# Minibinder swaps against a Rugamonas rubra DUF4365 protein

An arginine stands among the leucines of a helix near the start of the target, a DUF4365 domain-containing protein from Rugamonas rubra. All structures and effects described here come from computer prediction, and none is measured.

Target sequence: MKNGESILADRLAENLAIMVLTRVPGLQLSRPDRSTGLDFIATLSNHSNGNGDSTVFGVLIKSTMNIEKIVGPDGVVEGNTAASIAKVAQNSTVPAALLVIDLATEEARFGWVPHPAHDFGKHGTSTGQLQTVIATKMELESAITKFRLAQKIGSASTTK

Starting binder, 63 residues: MRISEIIVYFKDGTSLTFKAKSNEEAFSILKKLFESYKAGDFSYGEYPDFDVDDVEFIYAKES

Modelled complex:
Amino acid sequence: MKNGESILADRLAENLAIMVLTRVPGLQLSRPDRSTGLDFIATLSNHSNGNGDSTVFGVLIKSTMNIEKIVGPDGVVEGNTAASIAKVAQNSTVPAALLVIDLATEEARFGWVPHPAHDFGKHGTSTGQLQTVIATKMELESAITKFRLAQKIGSASTTK
Amino acid sequence: MRISEIIVYFKDGTSLTFKAKSNEEAFSILKKLFESYKAGDFSYGEYPDFDVDDVEFIYAKES
């Protein structure tokens, strides 16, 4: 009797995720193969394609009726939720982000998922934790910019 | 990506389609469906009412 409720909750979370992420101009979402475990692939194309810089990352959605059960007061996700998200990200060929959505308040939080192969430099965290920010347009743009900068810095310094 | 339709399939083989022109409109429809479904009876604007026990499956179509 509750199958429809669960489906609606999932669709509501996905729709809110689309609304939140597309606050970033030029960010496009697509569905990956379900075998990846990712909910979306995000692509941010640069109009100046002369350098070929496109930003691509996977998105994992975690929805709740009470965001405080997932995200601590300092914005950190840890414990079983963080471990579960990290496990999915370990199999990803692209870096992944977590989007936590509170279905009751419509609050959303965004954070990069730590992964050994996708070390973000200054965003590297201790095992079992990931930092989130409130997913406003400004915070999302900042997080994506820092992600791109960390990838470039990491590449430049890996073989010195 | 944008959710353009939400389709409710009923156990009798019929369906009801909610059309949305924006992600904001899709969100409003989904939120109302979710709230009404939890209450047991769906009612939303000018769309036909229905009993949630008659629903078999719900699908969100993307454009």

That arginine is the target's Arg11. The binder's first helix lies against the target's Leu8, Leu12 and Met19, its third strand passes Ile7, Arg11 and Arg31, and its N-terminus reaches Ile18 and Phe40. Every swap is made in the binder, on the best design so far, called the template.

## 1. Leu30→Lys

Taken alone, the Leu30→Lys variant may well bind less tightly than the template. Leu30, in the first helix, rests against the target's Arg11, Leu12 and Asn15, whereas the variant has no reliable modelled placement. Lysine probably brings a positive charge too near Arg11 and covers Leu12 poorly.

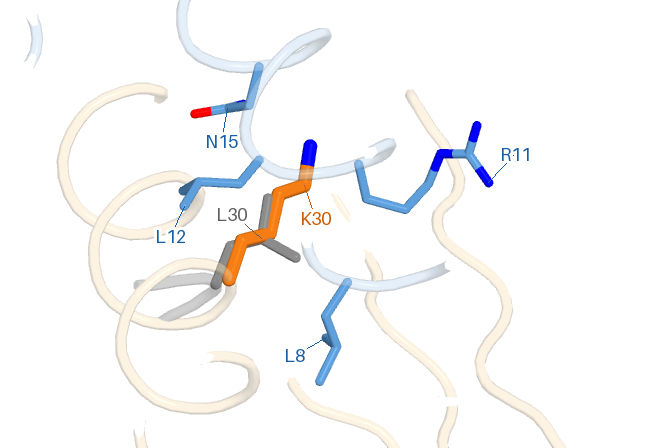
Leu30→Lys overlaid on the template's pose near target Leu8, Arg11, Leu12 and Asn15, with the old side chain gray, the new orange and target residues blue. Only one of the repeated predictions is pictured each time, with dashes for its possible hydrogen bonds; some don't hold up in repeat predictions, and the text doesn't count them.

## 2. Met1→Thr

Set against the template, Met1→Thr is predicted to be the inferior binder. The N-terminal methionine nestles among the target's Ile18, Leu29, Ser30 and Phe40. The variant cannot be positioned with confidence, but threonine is plausibly too short and polar for this mostly greasy patch.

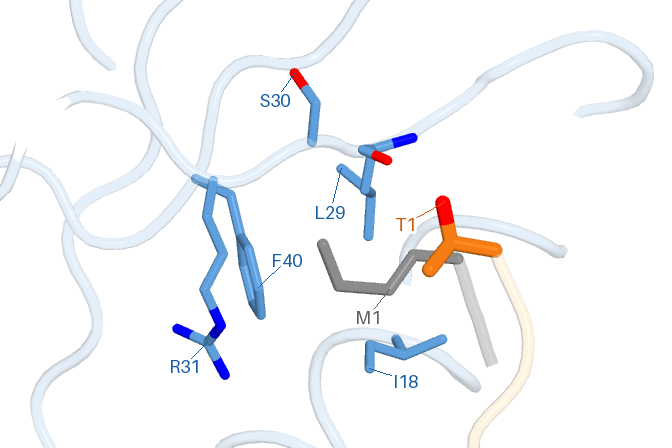
Met1→Thr overlaid on the template's pose beside target Ile18, Leu29 and Phe40.

## 3. Ala60→Ser

Ala60→Ser is expected to strengthen the complex greatly, and it becomes the template. In the third strand, alanine simply leans on the target's Arg11. Serine hydrogen-bonds to the target's Asn15 and forms a backbone hydrogen bond with Arg31, while binder Asn23 gains contact with Ile18 and a hydrogen bond to Thr22. A small hydroxyl seems to suit these polar surroundings.

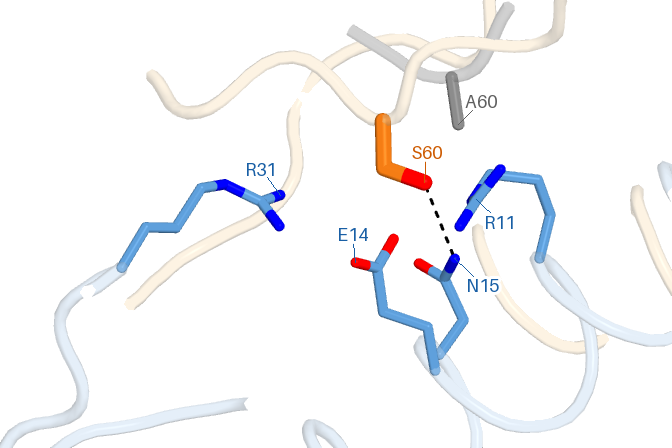
Ala60→Ser with target Arg11, Glu14, Asn15 and Arg31.

## 4. Glu24→Ile + Ala26→Tyr + Tyr37→Gly + Glu56→Ile

This combination is predicted to be highly unfavorable for binding, and its placement is uncertain. In the template, Tyr37 covers the target's Glu5 and Leu8, Glu24 meets Met19, and Ala26 and Glu56 only graze Asn15 and Ile7. Glycine removes a ring and may loosen the helix, though no one swap can be blamed.

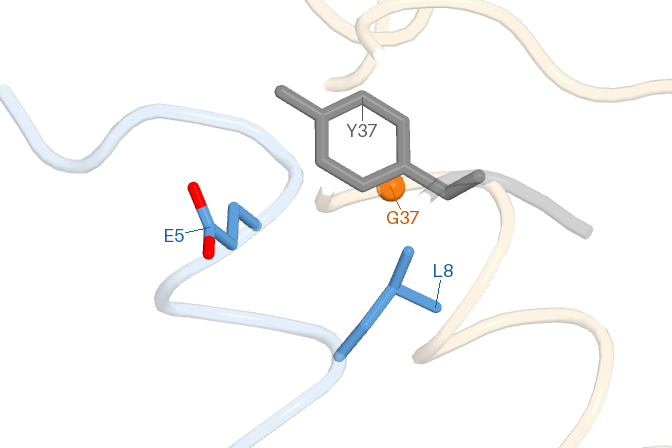
Tyr37→Gly with target Glu5 and Leu8.

## 5. Phe27→His + Phe57→Asp

Upon Phe27→His + Phe57→Asp, the complex is predicted to form more readily, and both swaps enter the template. His27 gives up the phenylalanine's contact with target Leu12, keeps Leu16 and Met19, and adds a hydrogen bond to Glu106. Phe57 only brushes target Ile7, whereas Asp57 forms a salt bridge with Arg11.

Binder Asn23 trades its Ile18 and Thr22 contacts for a backbone hydrogen bond with Asn15, and Ile58 gains one with Arg11. Both new side chains find a charged partner, so either may contribute.

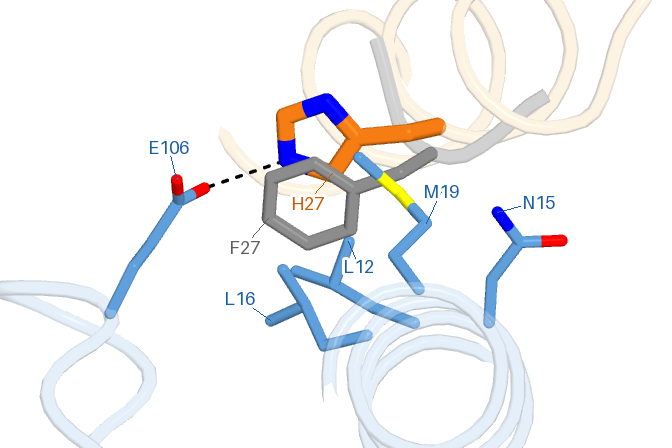
Phe27→His with target Leu12, Leu16, Met19 and Glu106.

## 6. Glu24→Asp + Phe34→Arg

The Glu24→Asp + Phe34→Arg variant may well bind far less tightly than the template. Phe34 fills a hydrophobic hollow made by the target's Leu8, Ala9, Leu12, Met65 and Leu103, while Glu24 hardly reaches Met19. No dependable pose emerges. A charge in that hollow is the likelier cause, though it is not tested alone.

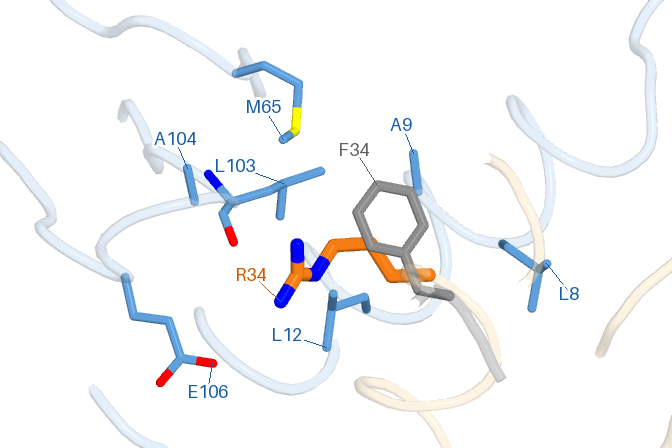
Phe34→Arg overlaid on the template's pose among target Leu8, Leu12, Met65 and Leu103.

## 7. Met1→Phe + Leu30→Gly

Compared with the template, Met1→Phe + Leu30→Gly has much inferior computed binding, with no clear docking position. Glycine removes the side chain that lies over the target's Arg11, Leu12 and Asn15. A rigid phenyl ring may also fit less easily than methionine between target Ile18 and Phe40.

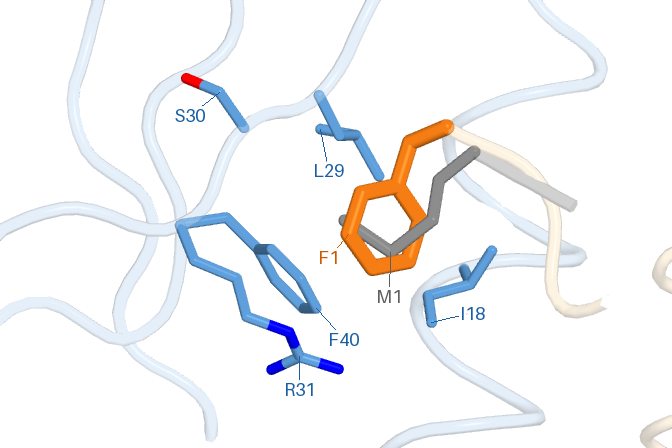
Met1→Phe with target Ile18, Leu29 and Phe40.

## 8. Met1→Gln + Phe34→Val + Asp57→Ser + Glu62→Leu

These swaps are expected to weaken the complex severely, and the binder shifts on the target. Gln1 leaves the Ile18 and Phe40 patch, touching target Gln28 and hydrogen-bonding to the Leu29 backbone. Val34 reaches only Leu12 in the hollow. Ser57 and Leu62 lose the salt bridges to target Arg11 and Arg31, with Leu62 settling against Ile18. Hydrophobic fit and charge pairing suffer together, so the cause may be shared.

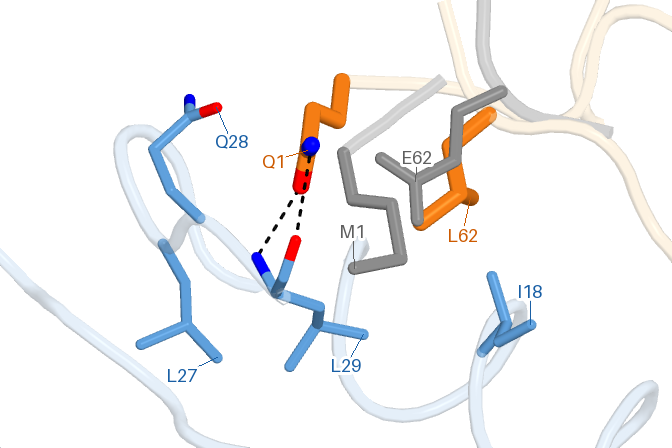
Met1→Gln and Glu62→Leu near target Ile18, Gln28 and Leu29, with the old binder overlaid on the new pose.

## 9. Lys31→Ile + Leu33→Pro + Glu56→Leu + Glu62→Arg

This set is predicted to be very unfavorable for binding, leaving the binder's position unresolved. In the template, Lys31 pairs with target Glu106, Glu62 pairs with target Arg31, Leu33 touches Leu8 and Glu56 skims Ile7. Isoleucine cannot form a salt bridge, arginine would repel Arg31 and proline tends to break helices. Any of these could matter.

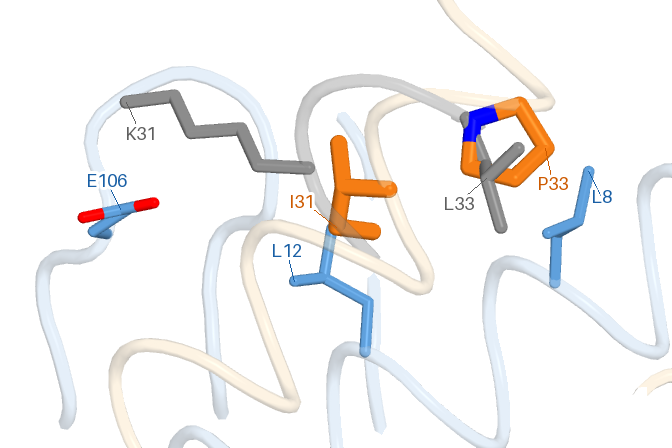
Lys31→Ile and Leu33→Pro overlaid on the template's pose with target Leu8, Leu12 and Glu106.

## 10. Met1→Gln + His27→Thr

Upon Met1→Gln + His27→Thr, the modelled complex forms far less readily. Gln1 touches target Thr22 and hydrogen-bonds to the Leu29 backbone, but loses Ile18 and Phe40. Thr27 still meets target Leu16 and Met19, yet appears too short to reach Glu106. Binder Ser60 regains a hydrogen bond to Asn15 as Asn23 loses its own, which apparently does not compensate.

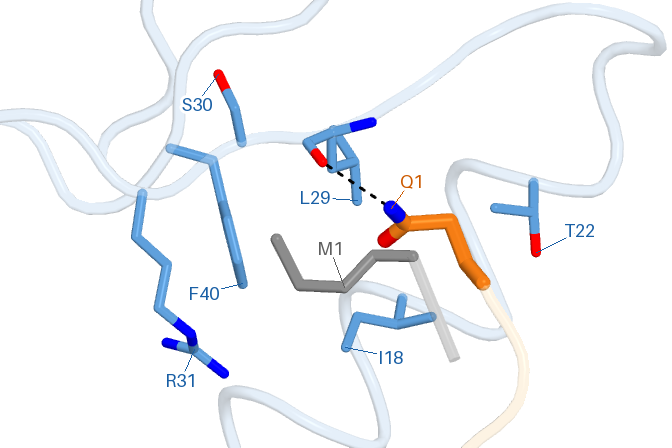
Met1→Gln with target Ile18, Thr22, Leu29 and Phe40.

## 11. Met1→Leu + Leu30→Gly + Phe34→Ala + Glu62→Gln

This variant may well bind much less tightly than the template, and no trustworthy pose is found. Gly30 and Ala34 strip away bulk around target Leu12, and neutral Gln62 cannot keep the salt bridge to target Arg31. Amid such changes, little can be learned about whether leucine could replace Met1.

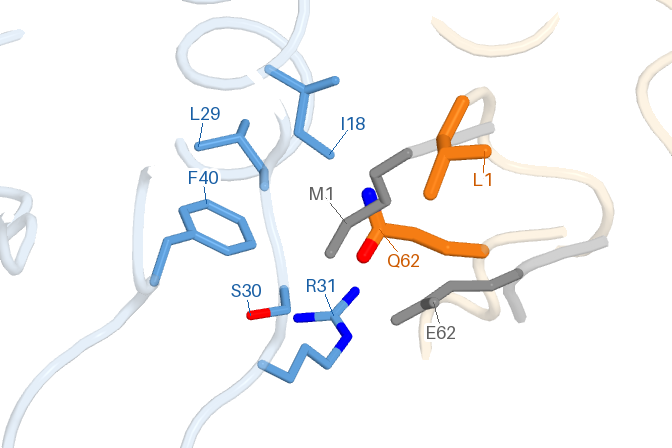
Met1→Leu and Glu62→Gln overlaid on the template's pose with target Ile18, Arg31 and Phe40.

## 12. His27→Tyr + Tyr37→Met

Against the template, His27→Tyr + Tyr37→Met shows inferior predicted binding. Tyr27 keeps the hydrogen bond to target Glu106 and adds Leu12 and Asn15, while Met37 keeps Glu5 and adds Leu8. These local contacts do not explain the decline. The larger ring might nudge the binder, since its Lys38 and Asp57 lose salt bridges to target Glu5 and Arg11.

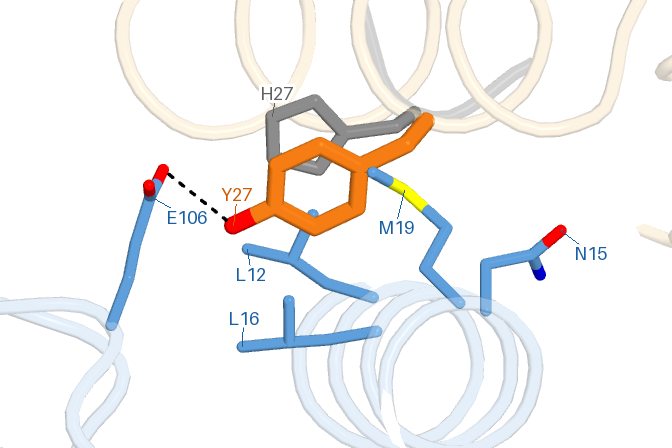
His27→Tyr with target Leu12, Asn15, Leu16, Met19 and Glu106.

## 13. Ile58→Val

Ile58→Val is expected to leave the complex about as strong as before, so the template stays. Both branched side chains lie against the target's Ile7, Leu8 and Arg11, with the same backbone hydrogen bond to Arg11. Isoleucine's extra carbon seems dispensable, as does the salt bridge from binder Lys38 to Glu5, which disappears here.

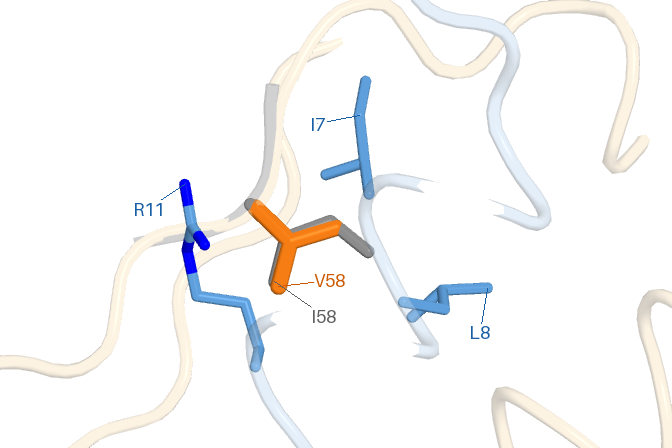
Ile58→Val with target Ile7, Leu8 and Arg11.

## 14. Glu24→Asn + Leu33→Met + Val55→Ile + Ile58→Val

Together these swaps are predicted to be favorable for binding, and all pass into the template. Asn24 still only grazes target Met19, Met33 keeps Leu8, loop residue 55 moves its light touch from Ile7 to Leu8, and Val58 retains its contacts.

Binder Phe34 now reaches target Glu5, and Tyr37 meets Gly4 and hydrogen-bonds to the Glu5 backbone, while the Lys38 and Asp57 salt bridges vanish. Closer seating at this end of the target helix may explain the gain. Val58 alone is neutral, so the other swaps probably play a part.

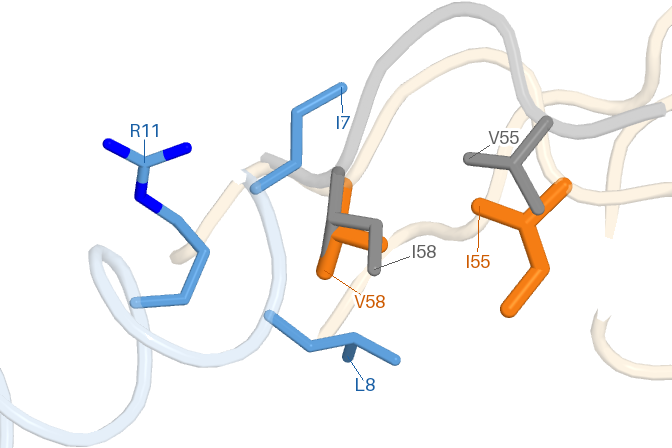
Ile58→Val and Val55→Ile with target Ile7, Leu8 and Arg11.

## 15. Glu62→Asp

Upon Glu62→Asp, the complex is predicted to form about as readily, and the template keeps glutamate. The shorter acid, at the end of the third strand, loses some side-chain contact with target Arg31 but preserves the salt bridge. Charge appears to matter more than length here.

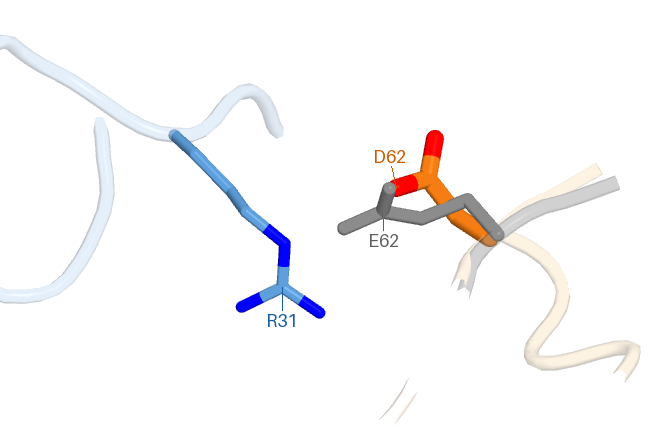
Glu62→Asp with target Arg31.

## 16. Tyr37→Arg + Ile55→Tyr + Glu56→Leu + Ser60→Ala

This variant may well bind far less tightly than the template. Arg37 forms a salt bridge with target Glu5 but loses Gly4 and the hydrogen bond to the Glu5 backbone. Tyr55 spreads over Gly4, Ile7 and Leu8 and hydrogen-bonds to the Gly4 backbone, while Leu56 remains marginal. Ala60 loses the backbone hydrogen bond with target Arg31. Since it undoes the large gain of design 3, that reversal is a likely contributor.

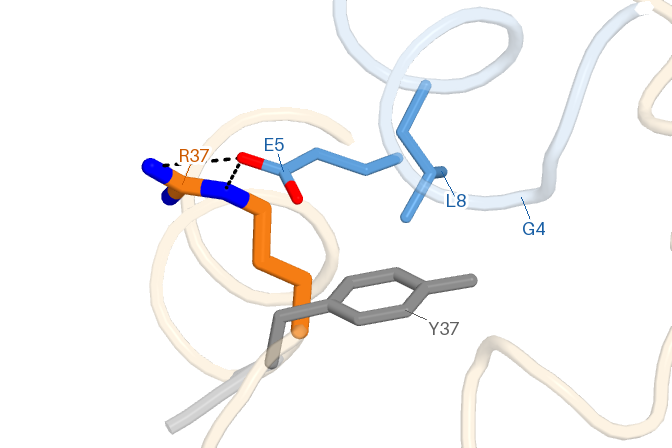
Tyr37→Arg with target Gly4, Glu5 and Leu8.

## The resulting binder

Design 14 is the best overall, with a confidently modelled interface and predicted binding far above the start. It carries Glu24→Asn + Phe27→His + Leu33→Met + Val55→Ile + Phe57→Asp + Ile58→Val + Ala60→Ser.

Final sequence: MRISEIIVYFKDGTSLTFKAKSNNEAHSILKKMFESYKAGDFSYGEYPDFDVDDIEDVYSKES

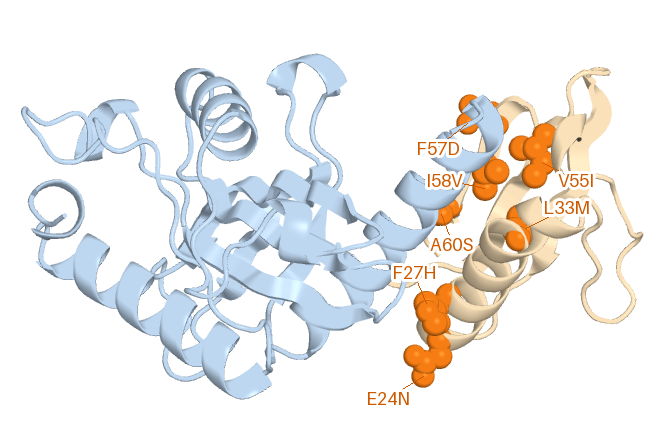
The final complex, with the target pale blue, the binder pale orange and side chains that differ from the start as orange spheres.

## What the target wants

The predictions favor hydrophobic cover along the target helix: Leu30 over Leu12, Phe34 in the hollow by Met65 and Leu103, leucine or methionine at binder position 33, and isoleucine or valine at 58. Met1 suits the target's Ile18 and Phe40 patch, and Tyr37 suits the end by Gly4 and Glu5.

Around this core they favor matched polar groups: His27 and Lys31 toward target Glu106, either acid at binder position 62 toward target Arg31, and serine at 60, the clearest single gain. The salt bridges from binder Lys38 and Asp57 appear optional.

They disfavor lysine at binder position 30 and threonine at position 1. On the weaker evidence of combined swaps, they also argue against shrinking Leu30, Phe34 or Tyr37, putting a charge at 34, placing glycine or proline in the first helix, and removing the acid at 62.